Engineer: The target is a DUF2218 domain-containing protein from Nocardia.

Target sequence: MPTLEARIPTDRPARYLRQFRTHAEAMASPRGRRLRAHAGNQHSPNTVQLRVEGTDDRTVAHFDPWGTCTLTATTNTLVIRLDAPDTTALDRLRDLITADLARFARGALTIEWNPIQFRTG

Starting minibinder: PLVDKMSKEEYEEILDLGYDLINVMFEADSSPPEEIVKAREKFIELGRRIYEKYGFEDKFEKFEKIVKKAVETKDAALIYFALEFFLDS

In silico complex, binder last:
């Protein structure tokens, strides 16, 4: 399964996770579907179902059928993992999440996506 | 709806100011009160100008009320509601 990860150094990982969660929950709501299809907010095709779950330090956003975005707040790092069924869906998720975080951070976060190979052990 | 009449630049600009206000509201309540007020007023003023430009002035009062309520109650989700109300006007 194609996977990307970004490990973003920040002194405020929980703050960015809370902001992402608020954003994703808003986009998952009936009102949020009307915010679709403009610059960087690509939640909008009727074929994509957005569902959000998690805790104070971990948020999982499901973009069915594109895949899953998992944010984890650690001590000094915001970790973002993308899982998708194919590279086309993975690229769509990557672009979407990158655009959202660029809006939240206004240049405070540098995002480098790294492929992750699945480990059997 | 207003979003269909707006330019791409106007759409990006209102989103940018909405996210700026949300950002200041999330800064762990460490933001000075004047910084929050400034971000709120920039967002509201841009909304007013765009409504006036496209002939939707009658919608402005409700938009402003939603935004002020969001800040008063510290509820960033209401800024997303204000944006939806604005764009769907």
């Amino acid at each position: 399964m194609p996977t990307l990860e970004a490990r973003i150094p920040t002194d405020r990982p929980a703050r960015y996770l809370r902001q992402f969660r608020t954003h994703a929950e808003a986009m998952a709501s009936p009102r949020g579907r009307r915010l679709r299809a403009h610059a960087g907010n690509q939640h909008s095709p009727n074929t994509v179902q957005l569902r959000v779950e998690g805790t104070d330090d971990r948020t999982v956003a499901h973009f069915d059928p594109w895949g899953t975005c998992t944010l984890t707040a650690t001590t000094n790092t915001l970790v973002i993992r993308l899982d998708a069924p194919d590279t086309t869906a993975l690229d769509r998720l990557r672009d979407l999440i990158t655009a959202d975080l660029a809006r939240f951070a206004r240049g405070a976060l540098t995002i480098e996506w790294n492929p992750i190979q699945f480990r059997t052990g | 709806p207003l979003v269909d009449k707006m330019s791409k630049e106007e759409y990006e600009e209102i989103l940018d100011l909405g996210y700026d206000l949300i950002n200041v509201m999330f800064e762990a309540d460490s933001s000075p009160p004047e910084e929050i007020v400034k971000a709120r007023e920039k967002f509201i003023e841009l909304g007013r100008r765009i409504y006036e430009k496209y002939g939707f002035e009658d919608k402005f009062e409700k938009f402003e009320k939603i935004v002020k309520k969001a800040v008063e109650t510290k509820d960033a989700a209401l800024i997303y509601f204000a944006l939806e109300f604005f764009l769907d006007s």

Analyst: All the structures and binding effects here come from computation rather than measurement.

Engineer: Round one swaps K8Q, Y11L and F26V into the binder. Lys8 has no steady contact, Tyr11 grazes the target's His38 and Ala39, and Phe26 rests against its Arg18, Gln19 and Thr22. What's the predicted effect on binding?

Analyst: Strongly negative, with no reliable pose. Valine may be too short to cover Phe26's patch, but any of the swaps could contribute. The starting design remains our template, the best so far.

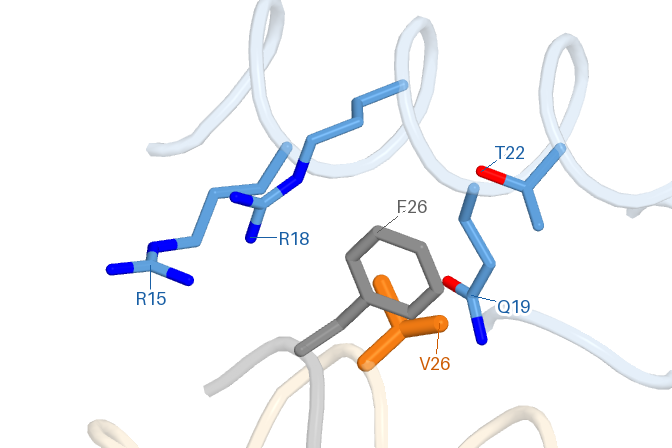
F26V beside target Arg15, Arg18, Gln19 and Thr22, with the old side chain gray, the new one orange and target residues blue. These views use one predicted model apiece and draw its polar contacts as dashes; some don't hold up in repeat predictions, and the text doesn't count them.

Engineer: Next come K8S, E12D and Y80T. Glu12 forms a salt bridge with target Arg103. Tyr80 hydrogen-bonds to target His23 and packs against it, Ala26 and Met27. What's the verdict?

Analyst: Unfavorable: much weaker predicted binding, and no dependable placement. Aspartate shortens the acid's reach and threonine removes a broad ring, though I can't separate their effects.

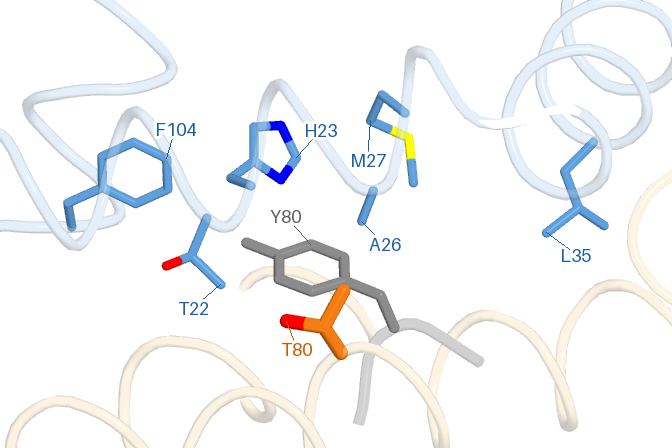
Y80T near target Thr22, His23, Ala26 and Met27.

Engineer: Should Y80V alone, replacing that same tyrosine, go into affinity maturation?

Analyst: No; it seems to undermine predicted binding severely, leaving the pose uncertain. This isolates position 80. Valine is hydrophobic, but probably can't span the surface from target His23 to Met27, and it offers no side-chain hydrogen bond.

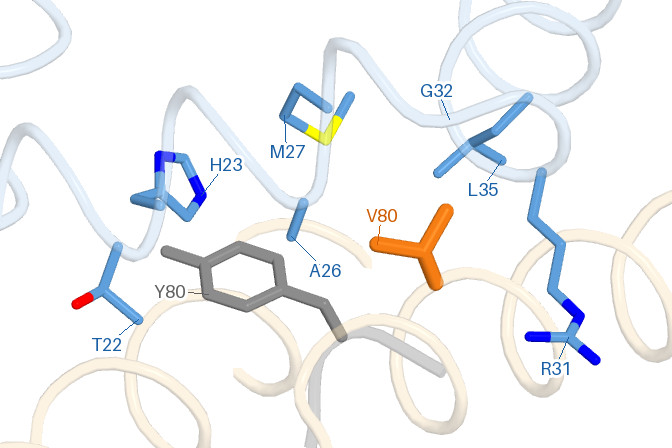
Y80V near target His23, Ala26 and Met27.

Engineer: Now F26Y, A76G and L83I. Besides Phe26's packing, Ala76 brushes target Thr22, and Leu83 has no lasting contact. What's the predicted effect?

Analyst: Negative. No trustworthy pose emerges. Tyrosine keeps the ring but adds a hydroxyl to accommodate, while glycine could loosen the binder's fourth helix. Either might matter.

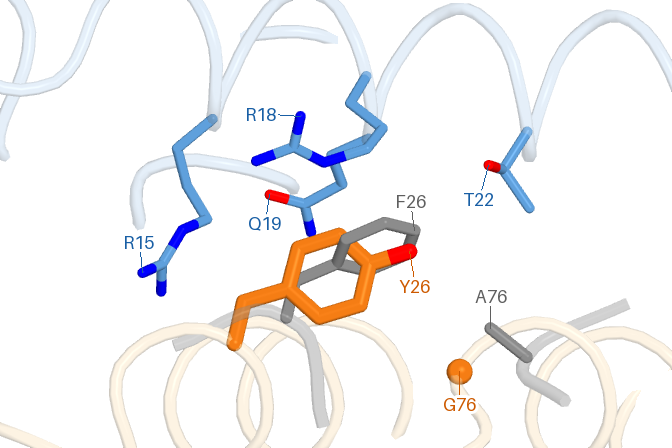
F26Y and A76G with target Arg15, Arg18, Gln19 and Thr22.

Engineer: What's the verdict on F26Q alone, at the ring lying against target Arg18, Gln19 and Thr22?

Analyst: Unfavorable: far weaker computed binding, without a settled pose. Those target residues are polar, but their side-chain carbons can support a flat ring. A flexible amide probably covers them poorly.

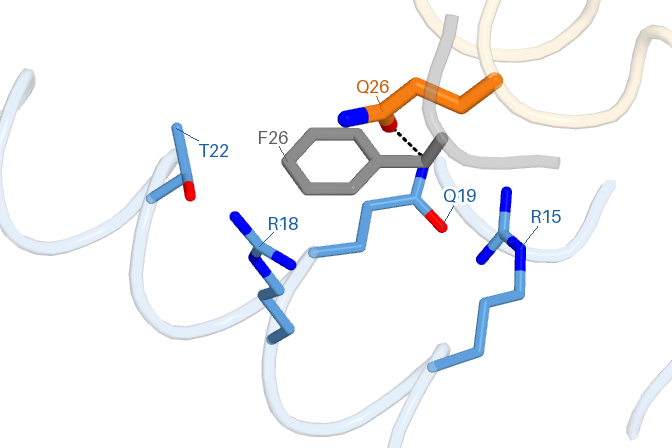
F26Q facing target Arg15, Arg18, Gln19 and Thr22.

Engineer: Should we take up K8R, F26W and F81I? Lys8 has no regular partner, Phe26 covers that same patch, and Phe81 leans on target Arg31.

Analyst: No; the combination is predicted to weaken binding, and its placement is unclear. Tryptophan may be too bulky at 26, although losing the ring at 81 confounds that reading.

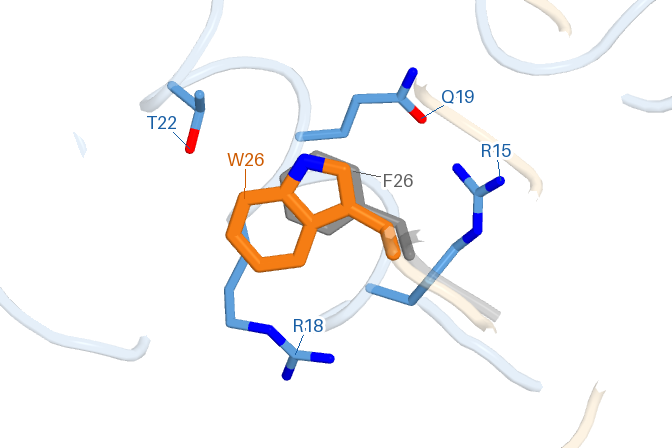
F26W with target Arg15, Arg18, Gln19 and Thr22.

Engineer: The template's Asp16 makes a salt bridge to target Arg103. What effect is expected from D16W?

Analyst: Very negative, with no convincing bound arrangement. The swap removes a charge and puts a large ring beside an arginine. Either lost pairing or crowding could explain it.

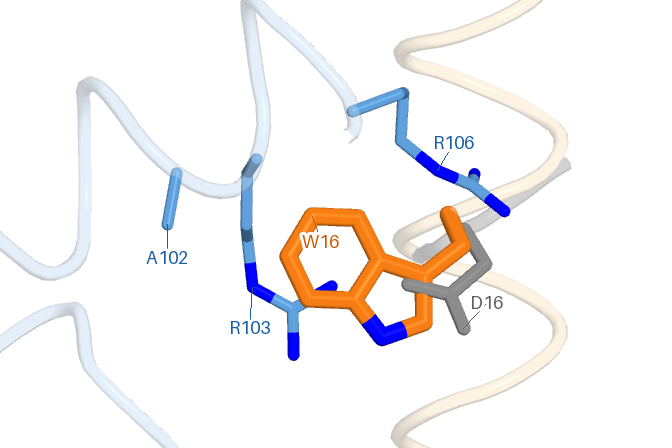
D16W, laid onto the earlier design's pose, near target Ala102, Arg103 and Arg106.

Engineer: This round combines Y11R, F26M and Y80F. Tyr11 skims target His38 and Ala39, Phe26 meets Arg18, Gln19 and Thr22, and Tyr80 both packs and hydrogen-bonds at His23. The verdict?

Analyst: Unfavorable: weaker modelled binding and an unresolved pose. Phenylalanine can't make Tyr80's hydrogen bond, methionine lacks a flat face, and arginine brings positive charge toward an arginine-rich surface. None is individually implicated.

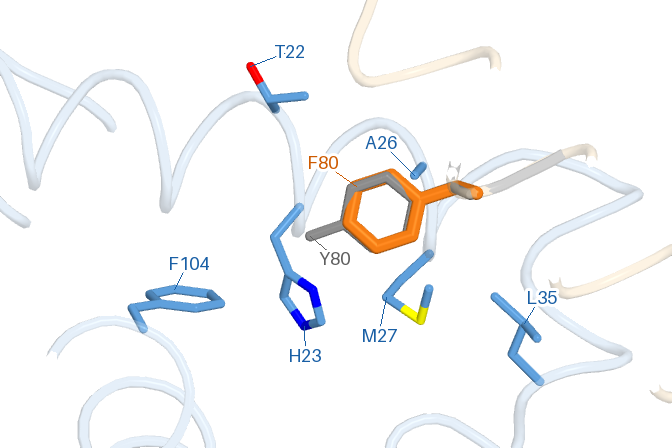
Y80F, laid onto the earlier design's pose, near target Thr22, His23, Ala26 and Met27.

Engineer: Should F26E go forward, putting an acid where the ring meets target Arg18, Gln19 and Thr22?

Analyst: No; predicted binding falls, and the pose is doubtful. The drop is smaller than with glutamine, perhaps because nearby target arginines welcome the charge, but charge doesn't seem to replace the packing.

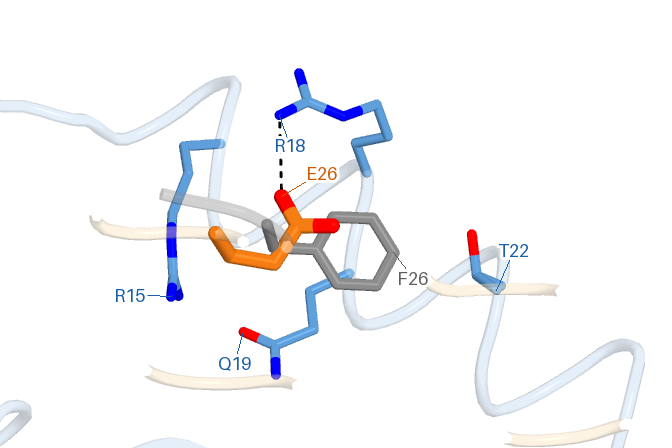
F26E beside target Arg15, Arg18, Gln19 and Thr22.

Engineer: Consider I22Y, F26H and F81Y. Ile22 and Phe26 both touch target Gln19, and Phe81 touches Arg31. What's the computed effect?

Analyst: Heavily negative, and the binder can't be placed with confidence. Histidine is smaller and more polar than phenylalanine, and a tyrosine at 22 might crowd it. The cause stays ambiguous.

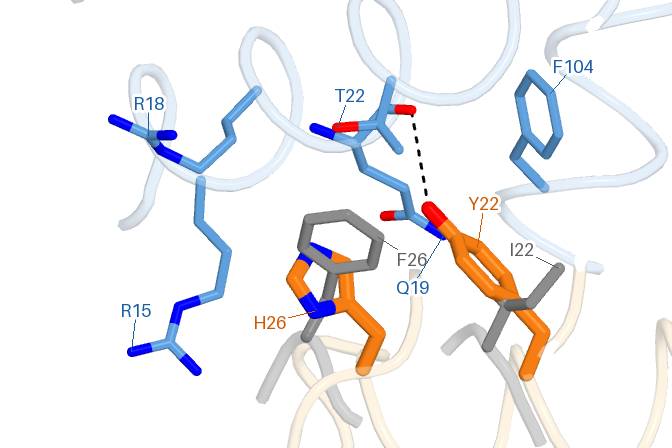
F26H and I22Y near target Arg18, Gln19, Thr22 and Phe104.

Engineer: What's the verdict on D16F, replacing the acid paired with target Arg103?

Analyst: Unfavorable: weaker predicted binding, again without a firm pose. It costs less than tryptophan, which would fit a problem with bulk, though both also remove the charge.

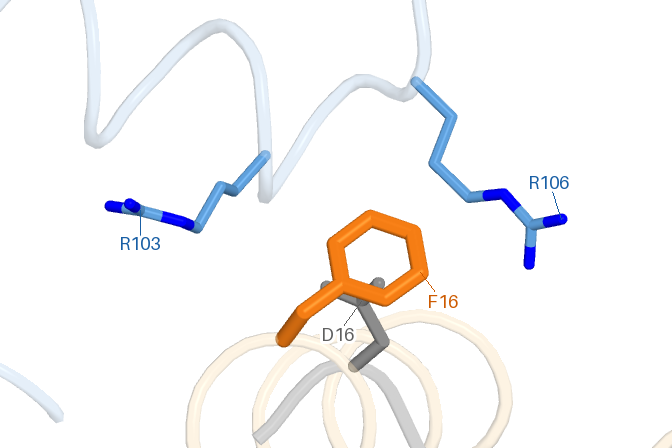
D16F beside target Arg103 and Arg106.

Engineer: And should D16N, at that same salt bridge, be included?

Analyst: Optional; predicted binding seems essentially unaffected, so the template stays. Asn16 only grazes target Arg103. The binder's Tyr11 gains a hydrogen bond to the Leu35 backbone and its Tyr80 reaches Thr22, while contacts with target Phe104 and Arg31 are lost. The salt bridge looks dispensable, so the aromatic swaps probably suffered from their size or hydrophobicity.

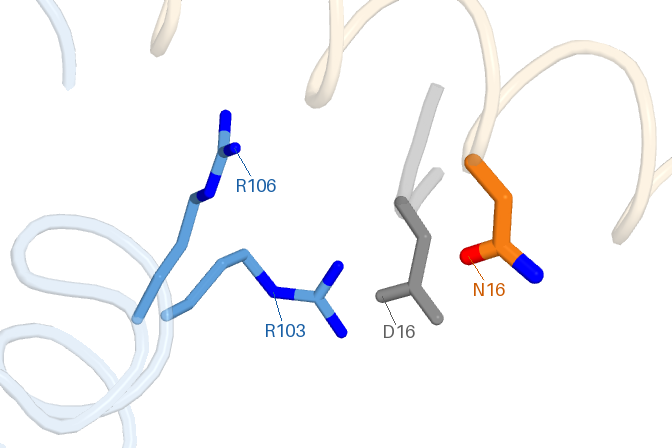
D16N beside target Arg103 and Arg106.

Engineer: Tyr11 only lightly touches target His38 and Ala39. What's the predicted effect of Y11F?

Analyst: Positive, and this becomes the template. Phe11 now packs properly against both residues. Shedding the hydroxyl likely lets the ring settle in without burying a polar group. The gain comes despite the binder's Tyr19 leaving target Phe104 and its Asp20 losing a salt bridge to Arg106.

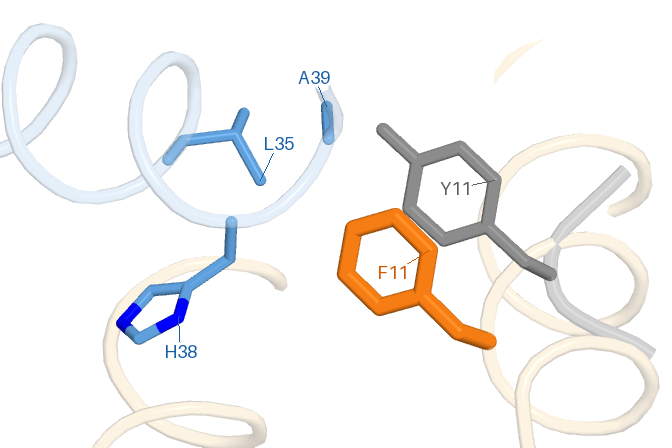
Y11F against target Leu35, His38 and Ala39.

Engineer: On that template, take F11Q, N23Y and F26N. Phe11 and Phe26 pack as described. Asn23 hydrogen-bonds with target Arg15, Gln19 and the Arg103 backbone, and touches Phe104 and Arg106. The verdict?

Analyst: Unfavorable: weaker predicted binding, so the template holds. Gln11 hardly reaches target His38 and Ala39, and Asn26 has no stable contact. Tyr23 packs against target Gln19, Arg103 and Phe104 but makes none of the old hydrogen bonds. The pose shifts, and the binder's Asp20 pairs with Arg103 while its Asp88 loses Arg34. The new contacts probably can't repay the two rings and the hydrogen bonds given up.

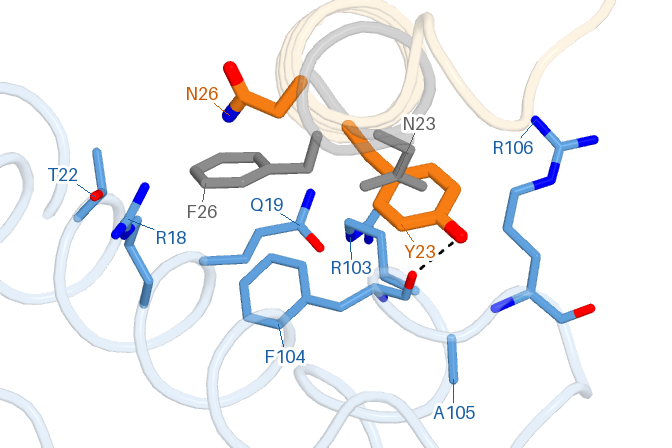
N23Y and F26N near target Arg18, Gln19, Thr22, Arg103 and Phe104.

Engineer: Should E27D, F81E and E84F go in? In the template, Glu27 pairs with target Arg15, Phe81 and Glu84 both lie against Arg31, and Glu84 hydrogen-bonds to the target's Leu35 backbone.

Analyst: Yes; they seem to boost predicted binding greatly, and all join the template. Asp27 bridges to both Arg12 and Arg15 of the target, Glu81 pairs with Arg31, and Phe84 packs against Ala26, Arg31, Gly32 and Leu35. Elsewhere, binder Asp4 hydrogen-bonds to His38, binder Leu15 meets Leu35, and binder Glu35 pairs with Arg106.

The ring and the acid effectively trade places on the fourth helix. That plausibly matches the acid to a positive charge and the ring to a hydrophobic patch where alanine and glycine leave room, but the credit belongs to the set.

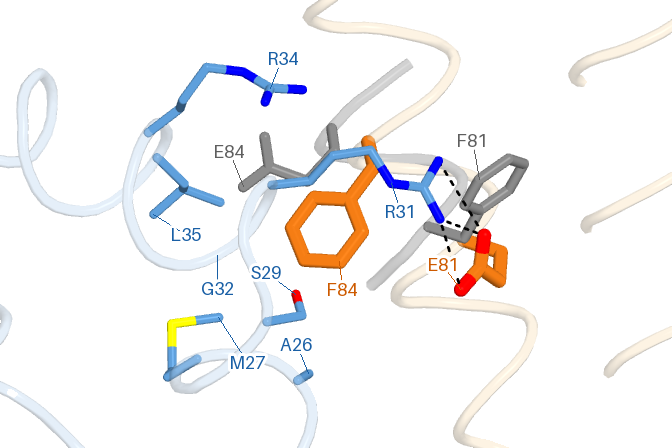
E84F and F81E with target Ala26, Arg31, Gly32 and Leu35.

Engineer: Now Y80R, E81I and F84I. Tyr80 covers target Thr22, His23, Ala26 and Met27 and keeps its hydrogen bond, Glu81 pairs with Arg31, and Phe84 covers the patch around Gly32. What's the expected effect?

Analyst: Sharply negative, with no credible pose, so these are dropped. Two rings and a salt bridge go together, and the added arginine may be repelled by the target's own. Their shares are unknown.

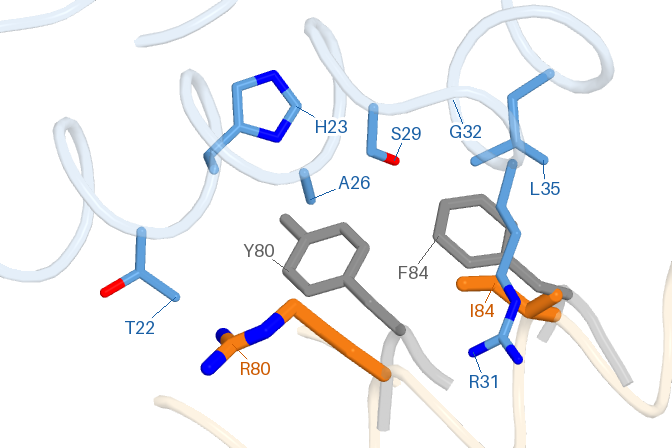
Y80R and F84I near target His23, Ala26, Arg31, Gly32 and Leu35.

Engineer: Which design comes out best overall?

Analyst: The one carrying Y11F, E27D, F81E and E84F. It has a confidently modelled interface and is predicted to bind far better than the start.

Its sequence: PLVDKMSKEEFEEILDLGYDLINVMFDADSSPPEEIVKAREKFIELGRRIYEKYGFEDKFEKFEKIVKKAVETKDAALIYEALFFFLDS

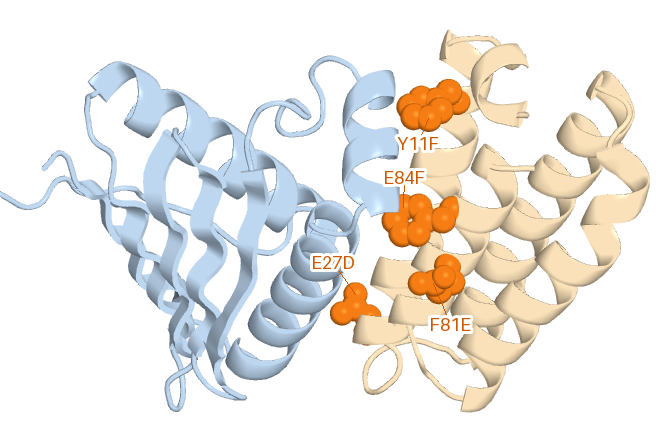
The whole final complex, with the target pale blue, the binder pale orange and side chains that differ from the start as orange spheres.

Engineer: So what does this target want from a binder?

Analyst: The predictions favor aromatic rings against its helices and acids facing its arginines. Single swaps give the clearest support to three binder positions: Phe11 on target His38 and Ala39, Phe26 along Arg18 and Gln19, and Tyr80 across His23, Ala26 and Met27.

Supported as a group are Phe84 over target Gly32 and Leu35, Glu81 at Arg31, and Asp27 at Arg12 and Arg15. The binder's Tyr19 and Asn23 add packing and hydrogen bonds around target Gln19, His43 and Arg103, while its Glu35 and Asp88 pair with Arg106 and Arg34.

The predictions argue against trading the rings at 26 and 80 for small or flexible side chains, and even other aromatics there appeared only in designs that fared worse. At 16, they favor a small polar residue, charged or not, and discourage a bulky ring.